Nanobody edits against a Lambovirus zinc finger protein

The binder covers a largely helical, hydrophobic surface, edged with charged side chains, on a DNA-binding phage zinc finger domain-containing protein from Lambovirus.

Target sequence: MQQDVINVTCPRCKARPGEQCGGRAKLDMAGNRIHAARASRYCEAFNLAVDAWGHLKISAENVSLGQTDPKRIAYHREQFSKKMDKVRALI

Starting nanobody: EVQLVESGGGLVQAGGSLGLSCSASGLFLFILASGWYRQAPGKQREFVARISIGGDTKYADTVKGRFTISRDNAKNTVYLQMNSLKPEDTAVYYCSSTNVNGYTYWGQGTLVTVSS

Predicted structure:
Amino acid sequence: MQQDVINVTCPRCKARPGEQCGGRAKLDMAGNRIHAARASRYCEAFNLAVDAWGHLKISAENVSLGQTDPKRIAYHREQFSKKMDKVRALI
Amino acid sequence: EVQLVESGGGLVQAGGSLGLSCSASGLFLFILASGWYRQAPGKQREFVARISIGGDTKYADTVKGRFTISRDNAKNTVYLQMNSLKPEDTAVYYCSSTNVNGYTYWGQGTLVTVSS
Repeated sequence: MQQDVINVTCPRCKARPGEQCGGRAKLDMAGNRIHAARASRYCEAFNLAVDAWGHLKISAENVSLGQTDPKRIAYHREQFSKKMDKVRALI
Repeated sequence: EVQLVESGGGLVQAGGSLGLSCSASGLFLFILASGWYRQAPGKQREFVARISIGGDTKYADTVKGRFTISRDNAKNTVYLQMNSLKPEDTAVYYCSSTNVNGYTYWGQGTLVTVSS
């Protein structure tokens, strides 16, 4: 979302969450100065978070149905954890 | 500072409808999921509905087909549309949001009373 990009650290200028970018940053629709690299990092983190949630959902659904291979459940929980670690590192 | 504020609670007759809103301010991290819980007098707080970052929804069995959770990301707001209300739905309704670090924020609650 357009208002959420400012909430991740900019990889180019290191602007902190909530702070506008400096330098040659462009204005977004809300009037915030945002480097393109910051927007790209936000999109990467968002897509990883959605993908991670998908693994958590599959794990929970398998348990709910009682049709569980413990290795399949563990795989999805591990994928969720790994992807969330990446999300946290990006933001 | 993160704040969640519920609104839309009130008194409604059985069979009626009511829409709740939960507005968020001060959020700096991704929200993985937002939802609604409710607590009737003398009972434990119970799950009502959840909507994930990807848009997936889940409902308690007692509200399926009657309640709909939705989200407007541009407004940072989560909604709960409650139809075909029953006296058993009377409770204080709380919204919640869980961030990427696993921390869950709670609102102060809004009272819904369904009269017979």

All structures and binding outcomes here come from computation, and none from measurement. Numbering runs sequentially along each chain, not by an antibody scheme. Edited residues are always the binder's, and each trial is compared with the parent, the best design so far.

Trial 1. What follows from Leu27→Tyr, Phe30→Leu, Val100→Gly and Asn101→Ser? Phe30 packs against target Tyr42, Ala45, Phe46 and Ile91. Val100 meets target Met84, Val87 and Arg88, with a backbone hydrogen bond to the last. Leu27 and Asn101 graze target Asn7 and Arg88, respectively.

Prediction: The set is strongly deleterious, leaving no reliable pose. Shrinking two hydrophobic contacts at once may be responsible.

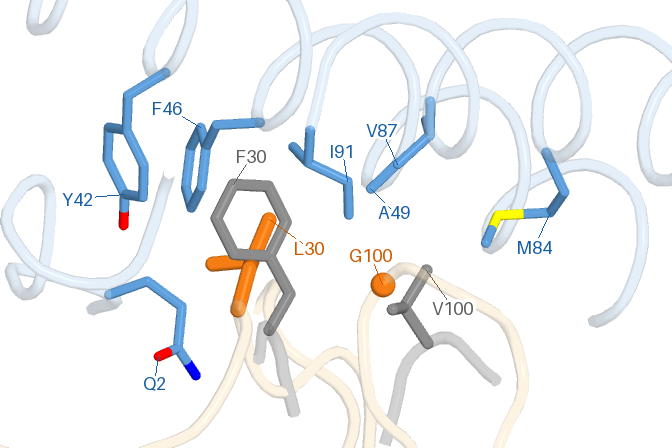
Phe30→Leu and Val100→Gly near target Phe46 and Met84, with old side chains gray, new ones orange and target residues blue. Dashes in these pictures mark polar contacts in a single prediction; the text follows the consensus of the predictions, so the two can differ.

Trial 2. How do Leu27→His, Phe30→Ala, Ala33→Gln and Ser52→Gly fare? Leu27 grazes target Asn7, Phe30 covers the patch around target Phe46, and Ala33 and Ser52 rest on target Trp53.

Prediction: They are also strongly deleterious, with no dependable placement. Removing the Phe30 ring plausibly leaves a hydrophobic gap.

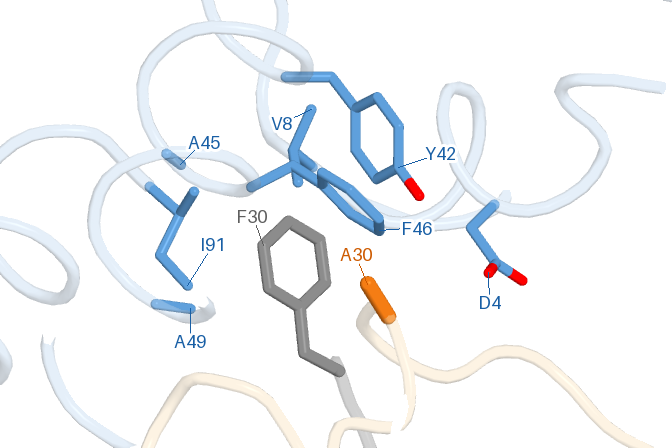
Phe30→Ala beside target Tyr42, Phe46 and Ile91.

Trial 3. What happens with Ser52→Gly and Gly54→Asp in CDR2? Ser52 lies against target Trp53, and Gly54 just reaches target Val50.

Prediction: The pair is beneficial and is carried forward. Gly52 only brushes target Trp53, but Asp54 packs against it, hydrogen-bonds to it and forms a salt bridge with target Lys57. Binder Leu32 gains target Phe80, and binder Ile53 gains target Trp53. A carboxylate suits both an indole NH and a lysine, which may explain the gain, though glycine could also help the loop settle.

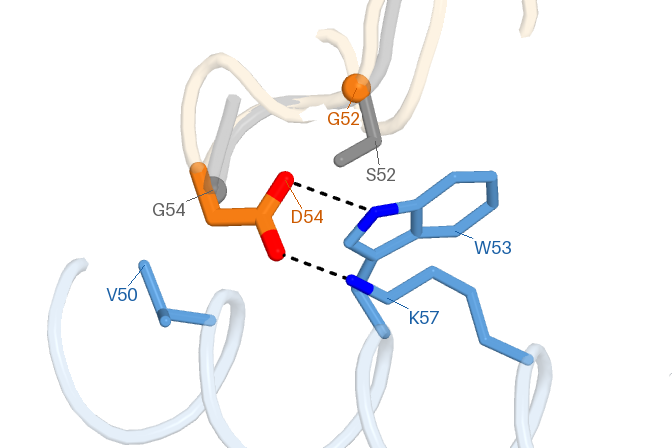
Gly54→Asp and Ser52→Gly with target Val50, Trp53 and Lys57.

Trial 4. What comes of Phe28→Arg, Leu29→Ser, Asp54→Leu and Val100→Pro? The first two skim target Asn7, Asp54 engages target Trp53 and Lys57, and Val100 contacts target Met84, Val87 and Arg88.

Prediction: The effect is strongly deleterious, and no clear pose emerges. Leucine cannot make aspartate's polar bonds, and proline may distort the backbone beside target Arg88.

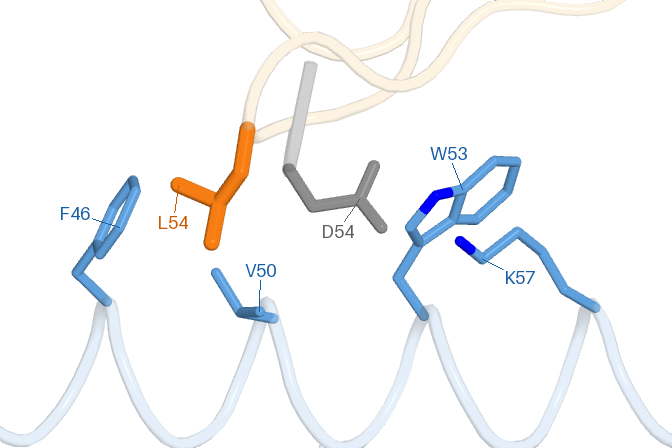
Asp54→Leu on the parent's pose, near target Trp53 and Lys57.

Trial 5. What about Phe28→Leu, Phe30→Ile, Ala33→Tyr and Gly52→Ile? Phe28 skims target Asn7, and Phe30 now reaches target Val8 besides its earlier partners. Ala33 rests on target Trp53, which Gly52 brushes.

Prediction: Together they are strongly deleterious, with the placement unresolved. Two larger side chains may crowd the tryptophan, while isoleucine lacks the broad face of Phe30.

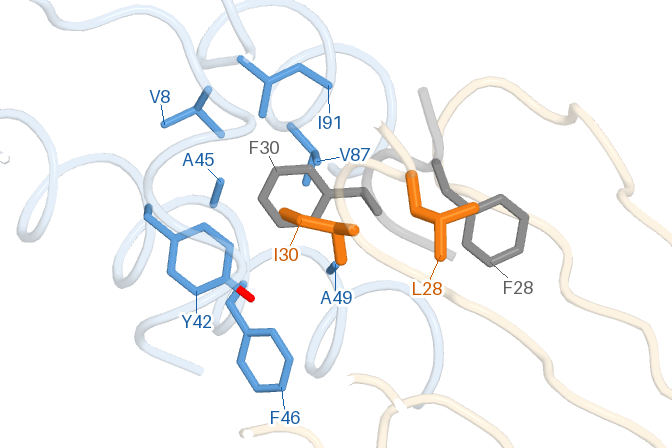
Phe30→Ile and Phe28→Leu with target Val8, Tyr42 and Phe46.

Trial 6. How does the binder respond to Leu32→Met and Gly52→Arg? Leu32 sits against target Phe80 and Met84, and Gly52 lightly touches target Trp53.

Prediction: The pair is strongly deleterious and gives no trustworthy pose. Arginine may be too bulky here and brings positive charge toward target Lys57, although methionine could contribute.

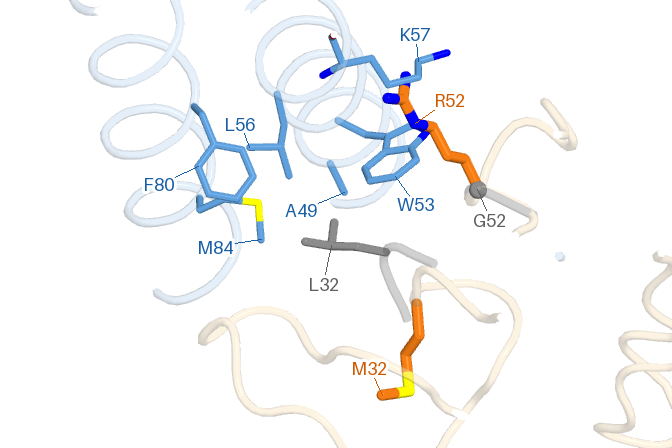
Leu32→Met and Gly52→Arg on the parent's pose, near target Trp53, Lys57 and Phe80.

Trial 7. What do Leu27→Met, Leu32→Phe, Val100→Phe and Asn101→Tyr do? Leu27 has no steady partner, Leu32 and Val100 share target Met84, and Asn101 grazes target Arg88.

Prediction: They prove strongly deleterious, without a convincing complex. Two new rings converging on target Met84 could overfill that region.

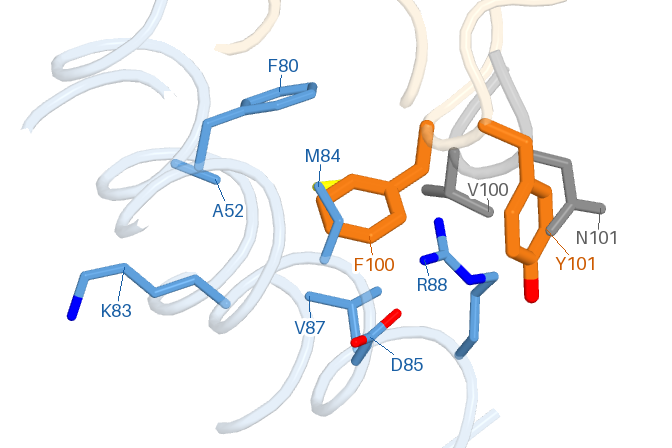
Val100→Phe and Asn101→Tyr on the parent's pose, near target Met84, Val87 and Arg88.

Trial 8. What results from Leu32→Pro and Asp54→Ser? Leu32 contacts target Phe80 and Met84, while Asp54 bonds to target Trp53 and Lys57.

Prediction: The result is strongly deleterious, and the pose is uncertain. Proline may reshape CDR1, and serine cannot keep the salt bridge.

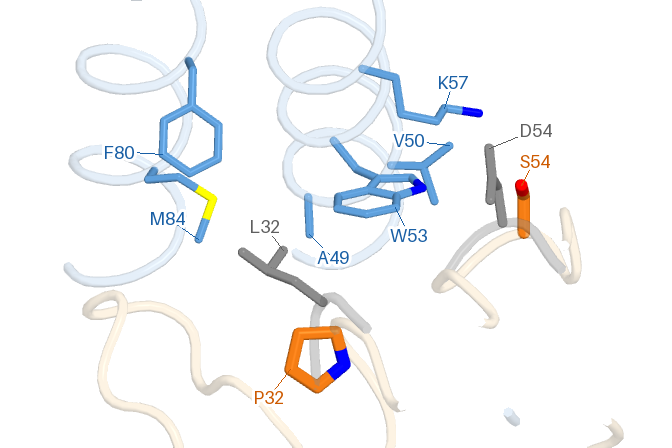
Leu32→Pro and Asp54→Ser on the parent's pose, with target Trp53, Lys57 and Met84.

Trial 9. How do Leu29→Gly and Leu32→Glu compare with the parent? Leu29 skims target Asn7, and Leu32 leans on target Phe80 and Met84.

Prediction: They are strongly deleterious, with no settled pose. A charge is probably costly against these nonpolar partners, and glycine may loosen the loop.

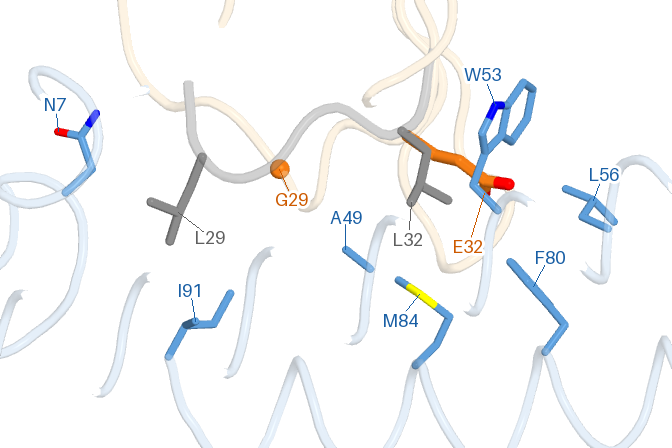
Leu32→Glu and Leu29→Gly on the parent's pose, with target Asn7, Phe80 and Met84.

Trial 10. What is the effect of Leu29→Val and Ile53→Leu? Leu29 skims target Asn7, and Ile53 packs against target Phe46, Ala49, Val50 and Trp53.

Prediction: Although chemically conservative, the pair is strongly deleterious. Val29 has no steady contact, binder Leu53 loses target Trp53, and Phe30 gains target Val87. Side-chain branching may matter, but these small shifts hardly explain so large a drop.

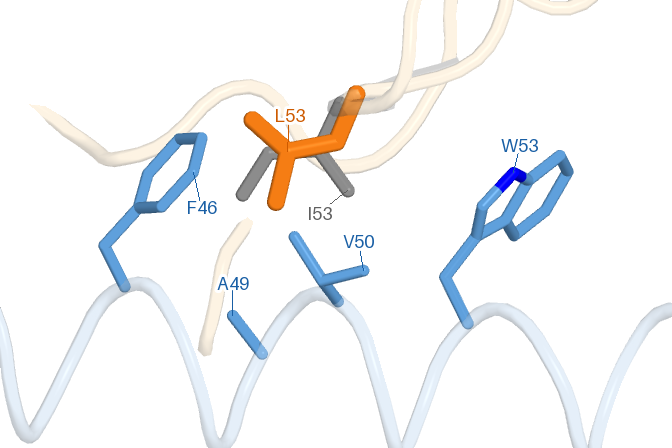
Ile53→Leu against target Phe46, Ala49, Val50 and Trp53.

Trial 11. What follows from Phe30→Ala, Leu32→Phe, Arg50→Asn and Asp56→Ser? Phe30 and Leu32 cover the patches around target Phe46 and Met84. Arg50 lies on target Trp53, and Asp56 pairs with target Lys57.

Prediction: The set is strongly deleterious, and no pose is credible. Hydrophobic fit and a salt bridge are probably disturbed together.

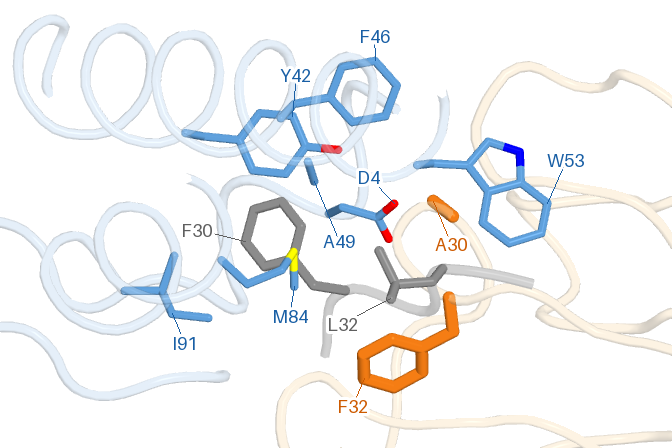
Phe30→Ala and Leu32→Phe on the parent's pose, near target Phe46, Trp53 and Met84.

Trial 12. How do Phe28→Leu, Gly52→Ser, Asp54→Val and Asp56→Gln fare? Phe28 and Gly52 brush target Asn7 and Trp53, respectively. Both aspartates pair with target Lys57, and Asp54 also bonds to target Trp53.

Prediction: These edits are strongly deleterious and leave the binder without a reliable position. Serine merely restores the starting residue, so losing both charges seems the likelier cause.

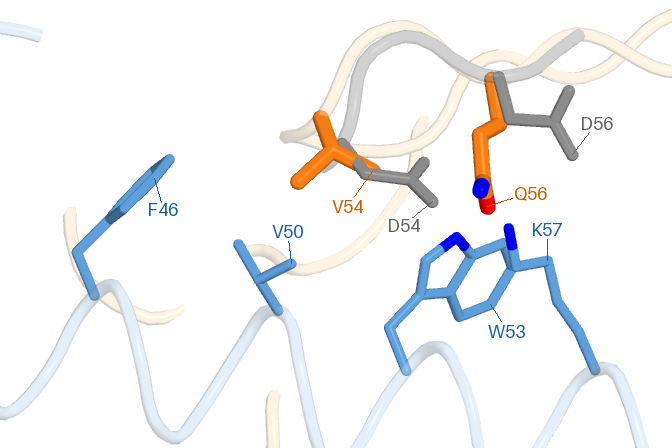
Asp54→Val and Asp56→Gln on the parent's pose, beside target Trp53 and Lys57.

Trial 13. What happens with Val100→Gln and Asn101→Asp in CDR3? Val100 packs on target Met84 and Val87 and hydrogen-bonds through its backbone to target Arg88, which Asn101 grazes.

Prediction: The pair is neutral, so the parent stays. Gln100 only brushes target Met84, Arg88 and Ile91, and Asp101 forms no salt bridge. Phe30 loses target Ile91 and binder Ile53 loses target Ala49, but Leu29 gains target Asp4, Val8 and Tyr42, perhaps offsetting the losses.

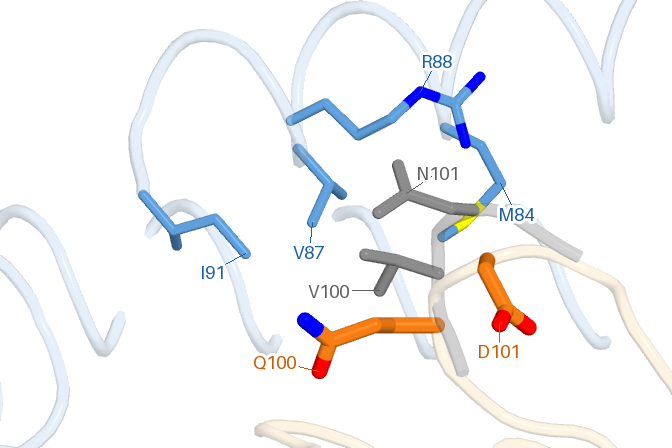
Val100→Gln and Asn101→Asp near target Met84, Arg88 and Ile91.

Trial 14. What comes of Ala33→Tyr and Ile53→Phe? Both old residues touch target Trp53, and binder Ile53 also meets target Phe46, Ala49 and Val50.

Prediction: The outcome is strongly deleterious, with no well-defined pose. This face of the helix may lack room for the added rings.

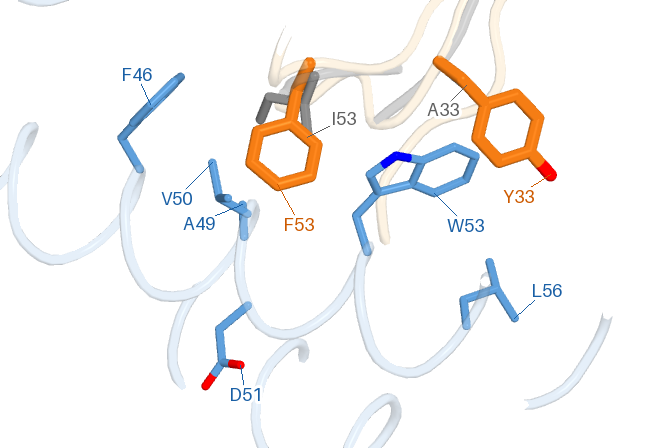
Ile53→Phe and Ala33→Tyr on the parent's pose, near target Phe46, Val50 and Trp53.

Trial 15. What about Leu27→Arg and Phe30→Tyr? Leu27 makes no steady contact, while Phe30 touches target Val8, Tyr42, Ala45, Phe46 and Ile91.

Prediction: The pair is deleterious. Arg27 finds no partner either, and Tyr30 loses target Val8 and Phe46. The hydroxyl may displace the ring in this nonpolar patch, though arginine's share is unknown.

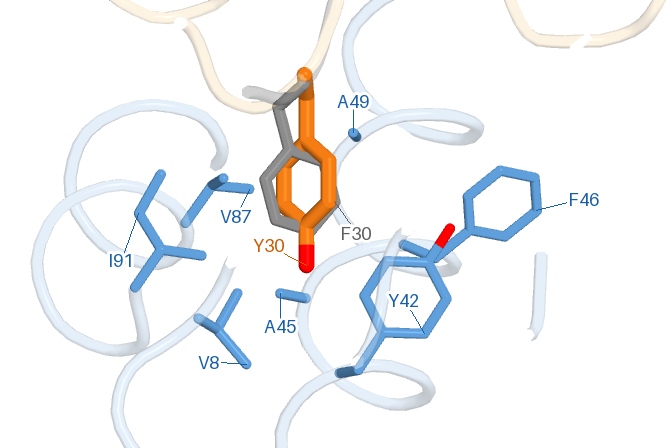
Phe30→Tyr among target Val8, Tyr42, Phe46 and Ile91.

Trial 16. What do Leu29→Phe, Phe30→Met, Leu32→Met and Asn101→Asp do? Leu29 and Asn101 graze target Asn7 and Arg88, respectively, while Phe30 and Leu32 cover the patches around target Phe46 and Met84.

Prediction: The combination is strongly deleterious, yielding no dependable pose. Flexible methionines may fit less snugly than the residues they replace.

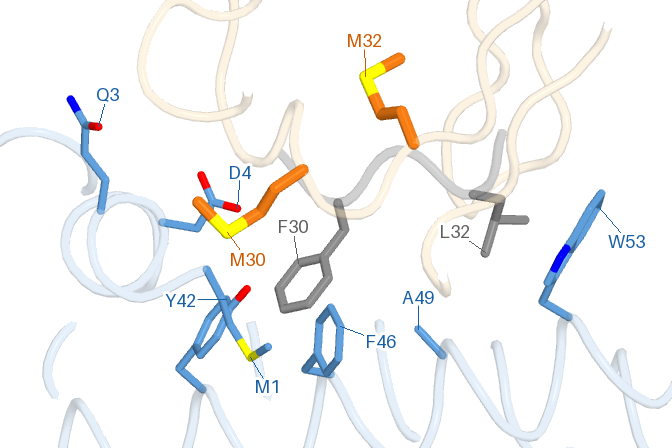
Phe30→Met and Leu32→Met on the parent's pose, near target Tyr42, Phe46 and Trp53.

Trial 17. What results from Phe28→Leu, Leu29→Phe, Val100→Ala and Asn101→Tyr? Phe28 and Leu29 skim target Asn7. Val100 contacts target Met84, Val87 and Arg88, and Asn101 grazes the arginine.

Prediction: The set is beneficial and is kept. Phe29 packs against target Asp4, Asn7, Val8 and Ile91, and Tyr101 against target Arg88 and Ile91. Ala100 gives up valine's packing but retains the backbone hydrogen bond, Leu28 has no steady partner, and Phe30 gains target Val87. The new rings probably extend the buried surface. Each also appears in a deleterious trial, there with Leu32 replaced, so context seems to matter.

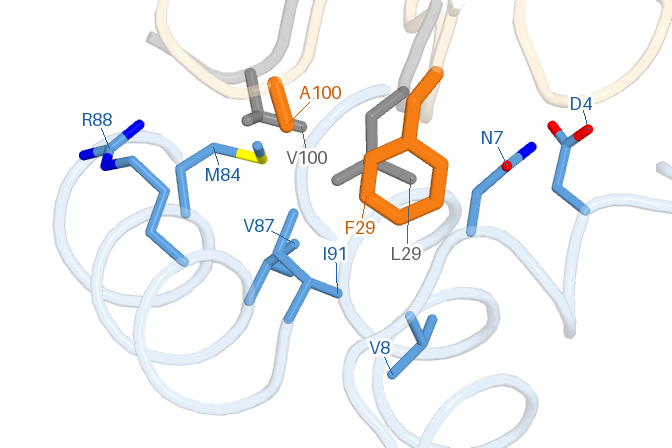
Val100→Ala and Leu29→Phe with target Asn7, Val8, Arg88 and Ile91.

The best design combines the edits of trials 3 and 17. It is predicted to bind far better than the start, with moderate confidence in its interface.

Final nanobody: EVQLVESGGGLVQAGGSLGLSCSASGLLFFILASGWYRQAPGKQREFVARIGIDGDTKYADTVKGRFTISRDNAKNTVYLQMNSLKPEDTAVYYCSSTNAYGYTYWGQGTLVTVSS

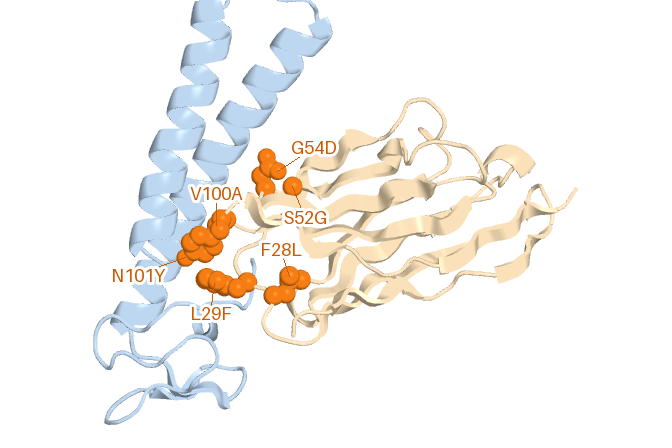
The final complex, target pale blue and binder pale orange, with side chains that differ from the start as orange spheres.

The predictions favor a hydrophobic center on the binder: Phe30 against target Tyr42, Phe46 and Ile91, Leu32 against target Phe80 and Met84, and Ile53 along target Phe46, Ala49, Val50 and Trp53. Every variant replacing one of these fares worse, though always with other edits present.

Around target Trp53 and Lys57, they favor small binder residues at 33 and 52, a retained Arg50, and aspartates at 54 and 56. Near target Ile91, they favor aromatic rings at binder positions 29 and 101, with a small residue at 100 keeping the backbone bond to target Arg88. They argue against crowding the tryptophan, removing the acidic partners of the lysine, or putting charge or proline into the hydrophobic center.